The starting design is a 122-residue nanobody, modelled against a largely helical surface of a hemerythrin-like domain-containing protein from Leptospira.

Target: MNIEFYKIQYAEIQKLLNDIEKRLLGEISEDMDELLHELASFSARLKLHLNLEENWIYPEIKNLQLENNLSLAEGFKSRTVDLKNSFKNYYFNWLLPSSILRNESQFREETEKLIFNLRNRIRKEESEVYVLF

Starting binder: QWQLVESGGGLVQAGGSLRLSCTASGFPVSSHTTGWYRQTAGNEREWVAFIDDDGDLFYADSVKGRFTISRDNAKNTVYLQMNSLKPEDTAVYYCAAIAFYAGGDYPYTIYWGQGTPVTVSS

The predicted pose of the binder on its target:
């Protein structure tokens, strides 16, 4: 398993989060097509990354020669499931452009919260899980 | 051409149940995120439930625990089982499928059915 592949995927996701965050500082309606493209690209990359983590990292945590490997694996899986669910709810809430345009303040708030939580998740996974590989 | 045809809407008393069906043609439901939106008069469409190409299920908070989405790949059909219905569930229900598009200005297209009305009387 090559953990650098997963770190690179998170770096690509971070770049998309930066682009989205920058658009939230401006007029959403002016750049709606670019915002929708960035959100869709982010969604696709996050979905792929989380599926690869679940299929390849999660089993390898269970194979580690650590006293707490099963507890660590279960925590990792639980956090992955929670993130998948919360992100999918966010994505479906904002899938329609008219929903964004009619509710810009709520969209900004929920998007900022999502970005903050995801960056914290990335830091946690890289510092606590990825370092084991 | 992609088509989605809904059925199963109608009038039901609060606390009752309905089962909506959405039959697709032109694409397999197993390969695309497919599900349901609903719309009340004067409001924008809101999502209800989706099943994605991996088979994962997603529900809006307002329907969790009451609605169940399922898929029959052999019939190319997606179902919405609606239990414990409330008057606020009254809406036109639309089947929707998300198609990701290579090379366009938009990363996806949403295909819509014609809608099936649901009325929940108190």
């Amino acid at each position: 398993m090559n953990i650098e592949f997963y770190k690179i995927q998170y770096a690509e996701i971070q770049k998309l989060l930066n682009d989205i965050e920058k658009r939230l500082l401006g007029e959403i309606s002016e750049d709606m097509d670019e915002l929708l493209h960035e959100l869709a690209s982010f969604s696709a990359r996050l979905k792929l990354h989380l599926n690869l983590e679940e299929n390849w990292i999660y089993p390898e945590i269970k194979n580690l020669q650590l006293e707490n490997n099963l507890s660590l694996a279960e925590g990792f899986k639980s956090r992955t499931v929670d993130l998948k669910n919360s992100f999918k709810n966010y994505y479906f809430n904002w899938l329609l452009p008219s929903s964004i345009l009619r509710n810009e303040s709520q969209f900004r708030e929920e998007t900022e919260k999502l970005i903050f939580n995801l960056r914290n998740r990335i830091r946690k996974e890289e510092s606590e899980v990825y370092v084991l590989f | 051409q992609w088509q989605l045809v809904e059925s199963g809407g109608g009038l039901v008393q609060a606390g009752g149940s309905l089962r909506l069906s959405c039959t697709a043609s032109g694409f397999p439901v197993s390969s695309h995120t497919t599900g349901w939106y609903r719309q009340t008069a004067g409001n924008e469409r809101e999502w209800v439930a989706f099943i994605d190409d991996d088979g994962d299920l997603f529900y809006a908070d307002s329907v969790k625990g009451r609605f169940t989405i399922s898929r029959d790949n052999a019939k190319n059909t997606v179902y919405l089982q609606m239990n414990s219905l409330k008057p606020e569930d009254t809406a036109v229900y639309y089947c929707a499928a998300i198609a990701f598009y290579a090379g366009g200005d938009y990363p996806y297209t949403i295909y819509w059915g014609q809608g099936t009305p649901v009325t929940v009387s108190s």

Structures and outcomes alike are computed, with a prediction rather than an assay deciding each comparison. Numbering runs sequentially along each chain, not by an antibody scheme.

The binder's CDR2 loop sets D52, D53 and D54 against target K47, while binder T33, W47, F50 and F58 gather around target F92. In CDR3, Y106 and P107 lie along the target helix from D33 to A40, and I98, Y108 and I110 meet target L95. Framework residues Y37 and W112 cover target L96. Each mutant is made from the best design so far, called the baseline.

## Mutant 1: positions 50, 52 and 54

Problem: Are F to V at position 50, D to Y at 52 and D to T at 54 a help, a hindrance or neither?

Solution: A large predicted hindrance. Binder F50 rests on target F92, and D52 and D54 form salt bridges with target K47. The mutant cannot be placed reliably, so its contacts are unknown. Losing the ring, the negative charges or both could be responsible.

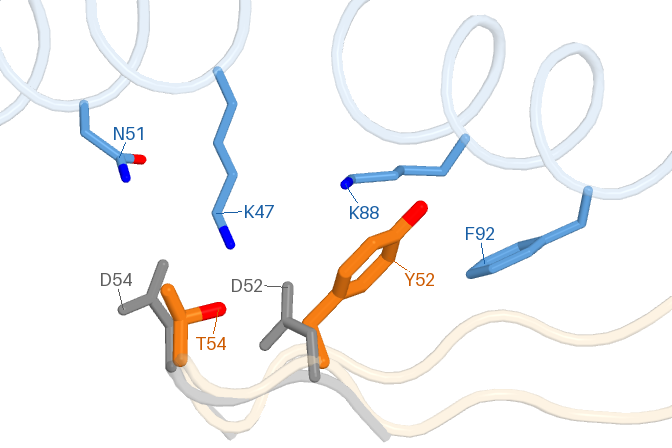
D to Y at 52 and D to T at 54, laid onto the earlier pose, with old side chains gray, new ones orange and target K47, N51, K88 and F92 blue. In every panel, a dashed line is a polar contact in that particular model; the text counts only contacts that most of the models share.

## Mutant 2: positions 52 and 106

Problem: Where does a mutant with D to K at position 52 and Y to T at 106 stand?

Solution: Far behind the baseline in predicted binding, with no dependable pose. Lysine reverses a charge facing target K47, which plausibly turns attraction into repulsion. However, the tyrosine touching target D33 and L36 disappears too.

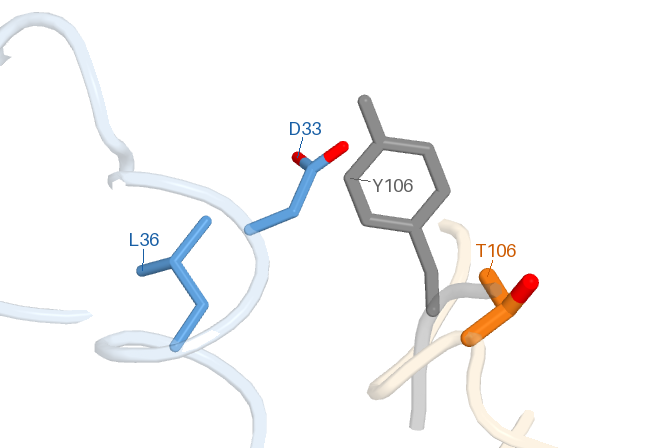
Y to T at 106, beside target D33 and L36.

## Mutant 3: position 58

Problem: True or false: F to Q at position 58 loosens binding.

Solution: True, as predicted. Glutamine still touches target K88 and F92, and binder D52 and D56 gain salt bridges to K88, though some contacts elsewhere fade. A flat ring probably covers F92 and the lysine's carbon chain better than a flexible, polar amide does.

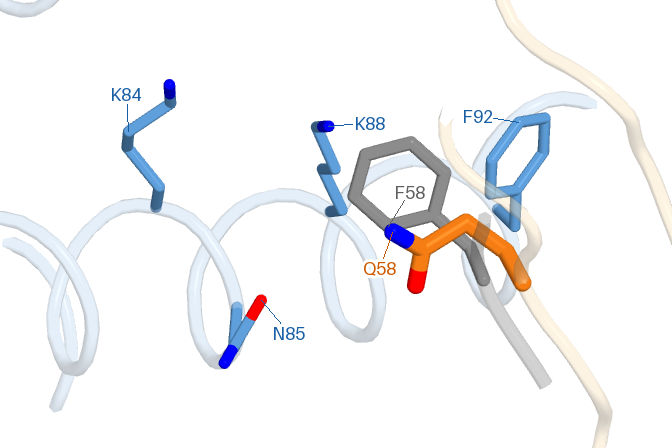
F to Q at 58, with target K84, N85, K88 and F92.

## Mutant 4: position 109

Problem: Does T to V at position 109 make a stronger or weaker binder?

Solution: Neither; predicted binding is comparable, and the baseline stays. Valine swaps a hydroxyl for a methyl group, but neither residue keeps contact with the target, which likely explains the indifference.

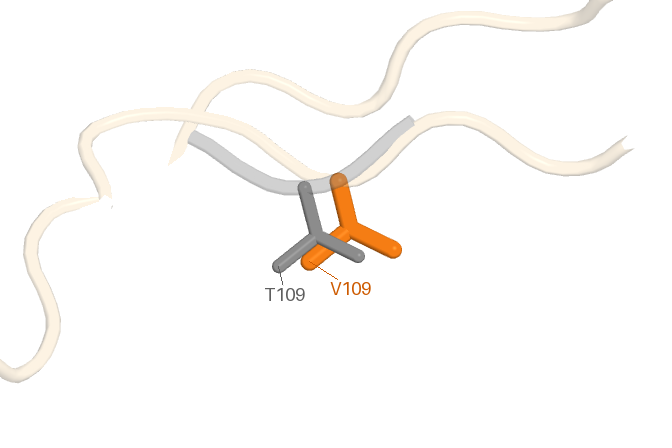
T to V at 109, with no target residue near enough to draw.

## Mutant 5: positions 54, 106 and 108

Problem: What is the verdict on D to E at position 54, Y to L at 106 and Y to I at 108?

Solution: A predicted hindrance. The longer acid pairs with target K84 and K88 instead of K47. Leucine and isoleucine still lie against the target, but cannot make the hydrogen bonds from binder Y106 to target D33 and from Y108 to the target's L95 backbone. Any of these differences could matter.

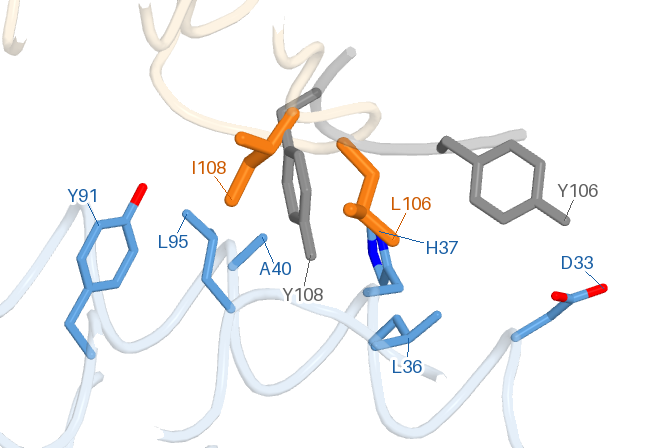
Y to I at 108 and Y to L at 106, with target D33, L36, H37, A40 and L95.

## Mutant 6: positions 31, 106 and 108

Problem: Where do S to E at position 31 and Y to F at both 106 and 108 leave the design?

Solution: Behind the baseline in computed binding. Position 31 has no lasting target contact either way. The phenylalanines keep touching target L36 and L95, but lose the hydrogen bonds to D33 and the L95 backbone, suggesting that at least one hydroxyl is useful.

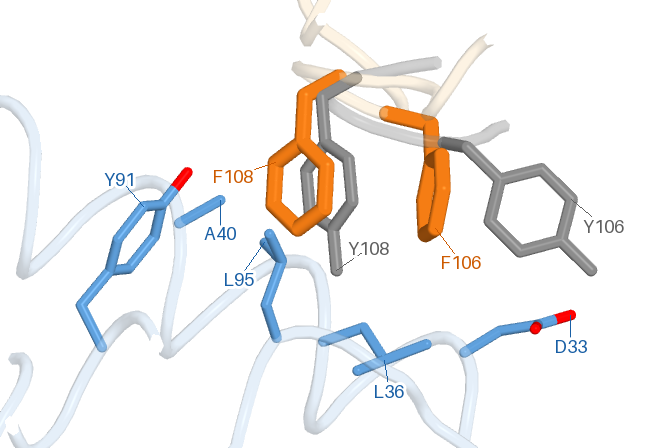
Y to F at 106 and 108, with target D33, L36, A40 and L95.

## Mutant 7: positions 33 and 108

Problem: True or false: T to L at position 33 with Y to F at 108 binds less tightly.

Solution: True, in the prediction. Leucine meets target F92 as threonine does, while position 108 again loses its hydrogen bond to the target's L95 backbone. That recurring loss is suggestive, although the changes are not separated and binder D54 also releases target K47.

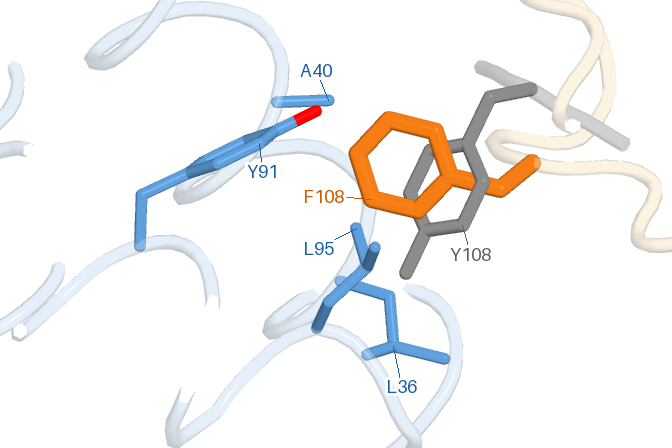
Y to F at 108, with target L36, A40, Y91 and L95.

## Mutant 8: position 53

Problem: Is the binder stronger or weaker with D to Y at position 53?

Solution: Much weaker, by prediction. A bulky neutral ring replaces an acid paired with target K47, and no trustworthy pose emerges. Lost attraction or a disturbed loop could explain it.

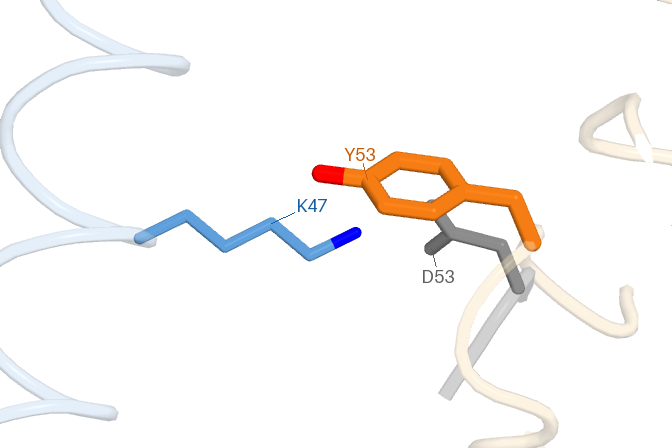
D to Y at 53, beside target K47.

## Mutant 9: positions 58 and 106

Problem: Do F to Y at position 58 and Y to K at 106 help or hinder?

Solution: They help predicted binding, and both enter the baseline. Tyrosine keeps a ring against target K88 and F92 while adding a hydroxyl. Binder K106 gives up the contacts with target D33 and L36 without settling on others, and binder D56 replaces D53 as a partner of target K47. A positive charge may suit the acidic region around target D33 and E34, but neither change is tested alone.

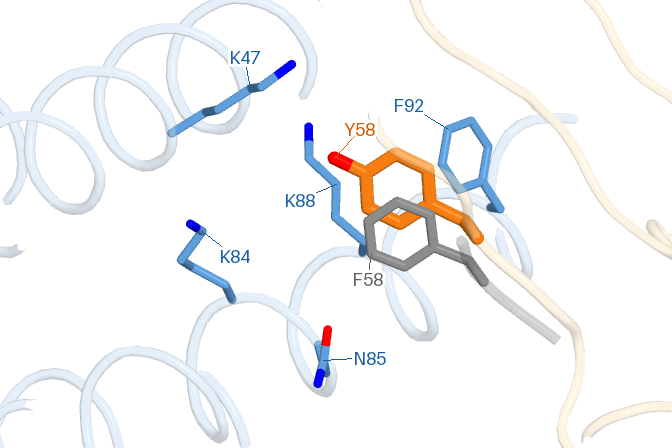
F to Y at 58, with target K47, K88 and F92.

## Mutant 10: positions 99, 100 and 107

Problem: Where does a mutant with A to V at position 99, F to L at 100 and P to F at 107 stand?

Solution: Ahead in predicted binding, so all three changes carry forward. Binder F100 only grazes target A40 and Y91, whereas L100 settles on A40 and hydrogen-bonds through its backbone to target H37. Binder V99 stays off the target, and F107 just brushes H37, giving up proline's packing on L36 and H37. The loop may fit better as a whole; binder D61 also gains a salt bridge to target K88.

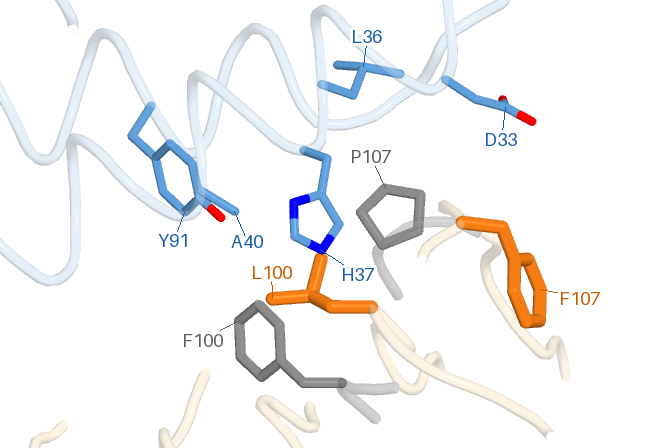
P to F at 107 and F to L at 100, with target L36, H37, A40 and Y91.

## Mutant 11: positions 50 and 107

Problem: True or false: F to W at position 50 with F to Y at 107 weakens binding.

Solution: True, and by a large predicted margin. The mutant finds no convincing placement. Tryptophan may be too big for the space F50 fills against target F92, though the added hydroxyl at 107, near target H37, cannot be cleared of blame.

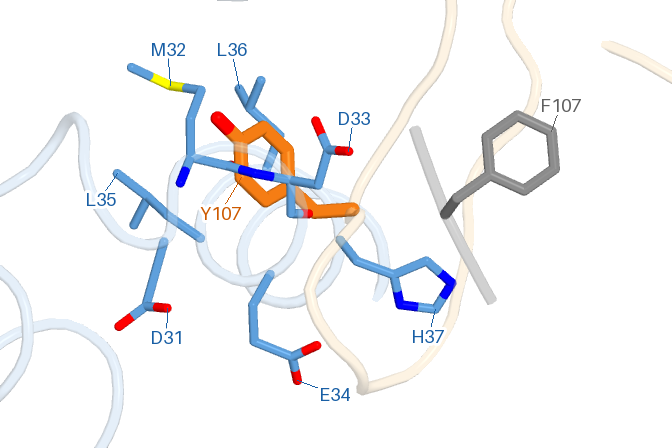
F to Y at 107, laid onto the earlier pose beside target D31 through H37.

## Mutant 12: position 102

Problem: Does A to R at position 102 give a stronger or weaker binder?

Solution: Stronger, as modelled, and this becomes the baseline. Neither residue holds a target contact. Elsewhere, binder Y108 gains packing on target H37, and binder E44 loses a salt bridge to the target's own R102. These contacts do not clearly explain the gain; longer-range attraction to target acids is one possibility.

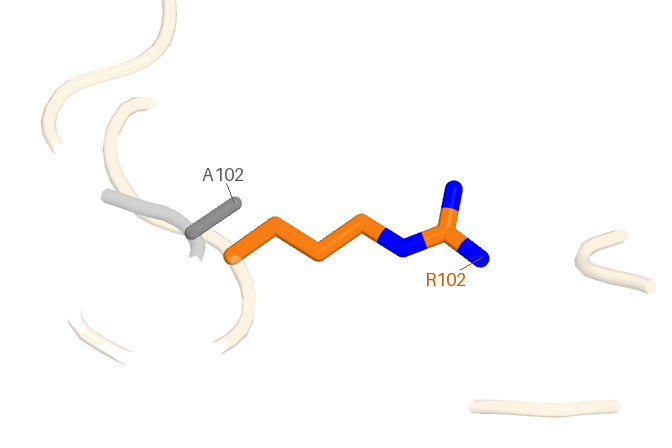
A to R at binder position 102, with no target residue close enough to show.

## Mutant 13: position 58

Problem: Is Y to P at position 58 a help, a hindrance or neither?

Solution: A predicted hindrance. Proline keeps contact with target F92 but not K88, and binder D56 loses its salt bridge to target K47. As with glutamine, the missing aromatic ring is a likely cause, and proline may also strain the backbone.

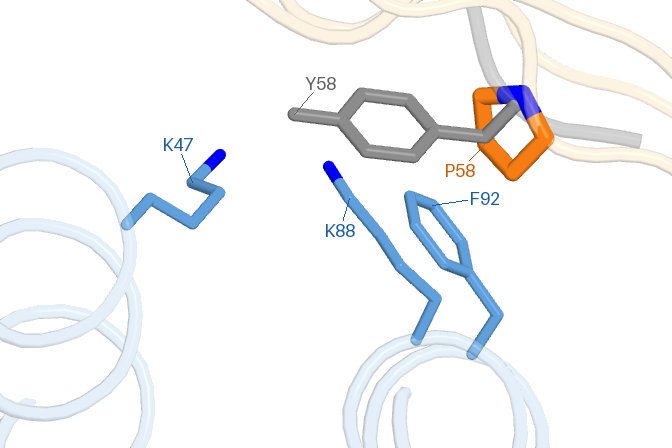
Y to P at 58, with target K47, K88 and F92.

## Mutant 14: positions 28, 58 and 106

Problem: Where do P to T at position 28, Y to F at 58 and K to Y at 106 put the design?

Solution: Behind the baseline in predicted binding. Position 28 has no regular target partner, and either ring at 58 touches target K88 and F92. In this baseline, binder K106 forms a salt bridge with target E34 and leans on H37. Tyrosine keeps only the H37 contact, making the lost charge a reasonable suspect.

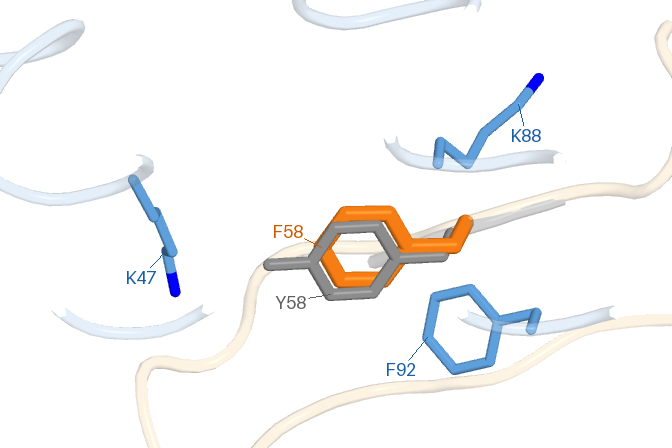
Y to F at 58, with target K47, K88 and F92.

## Mutant 15: positions 100 and 106

Problem: True or false: L to F at position 100 with K to Y at 106 binds less tightly.

Solution: True; predicted binding is far weaker. The pose shifts, and position 100 leaves target H37 and A40 for Y91. Position 106 loses target E34, instead reaching S41 and A44 and making a backbone hydrogen bond to H37. Together, these starting residues seem a poor match for the remodelled loop.

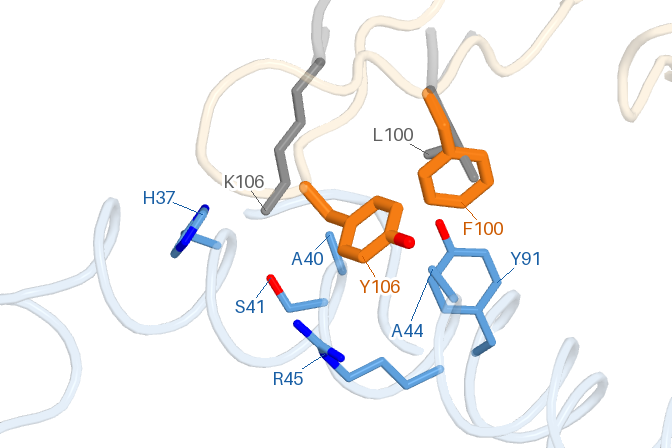
K to Y at 106 and L to F at 100, with the old binder laid onto the new pose near target H37, A40, S41, A44 and Y91.

## Mutant 16: positions 50, 54 and 110

Problem: Is the binder stronger or weaker with F to L at position 50, D to E at 54 and I to M at 110?

Solution: Much weaker, as computed. Each residue keeps its target partner, respectively F92, K47 and L96. Yet the pose moves, binder W47 and Y59 lose contacts with target K88, and binder D56 loses its bridge to K47. Side-chain shape probably matters even when the chemistry is similar, though no single change can be blamed.

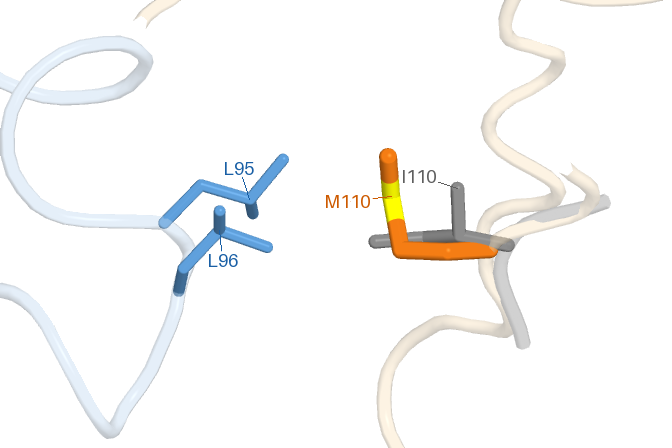
I to M at 110, with the old binder laid onto the new pose beside target L95 and L96.

## What this target wants

The best design is mutant 12, predicted to bind far better than the start. It carries F to Y at 58, A to V at 99, F to L at 100, A to R at 102, Y to K at 106 and P to F at 107.

Final binder: QWQLVESGGGLVQAGGSLRLSCTASGFPVSSHTTGWYRQTAGNEREWVAFIDDDGDLYYADSVKGRFTISRDNAKNTVYLQMNSLKPEDTAVYYCAAIVLYRGGDKFYTIYWGQGTPVTVSS

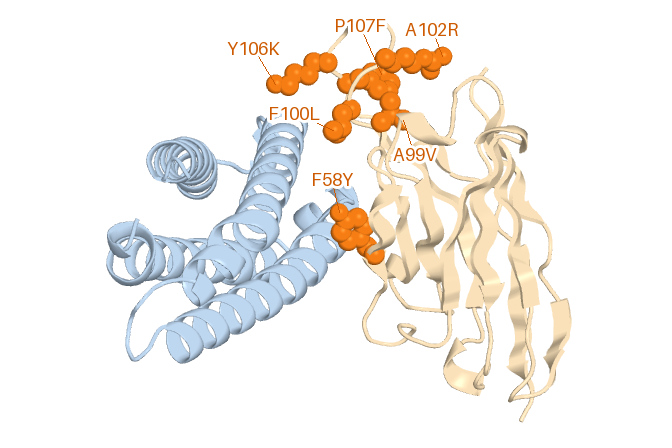
The final complex, with the target pale blue, the binder pale orange and side chains that differ from the start as orange spheres.

The predictions favor aromatic residues around target F92, supplied by binder W47, F50 and Y58. They also favor acids facing the target's lysines: binder D52, D54 and D56 at K47, and D61 at K88. Target L95 and L96 take hydrophobic cover from binder Y37, I98, I110 and W112, with Y108 hydrogen-bonding to the L95 backbone. Binder E44 adds hydrogen bonds to target S99 and N103.

Along the target helix bearing E34, H37 and A40, the favored CDR3 has leucine at 100 and lysine at 106. Arginine at binder position 102 also helps predicted binding without a lasting contact.

The clearest things to avoid are losing the aromatic ring at binder position 58 and putting tyrosine at 53, since each lowers predicted binding alone. Replacing binder F50, D52, D54 or Y108 also looks risky, although that evidence comes only from combined changes.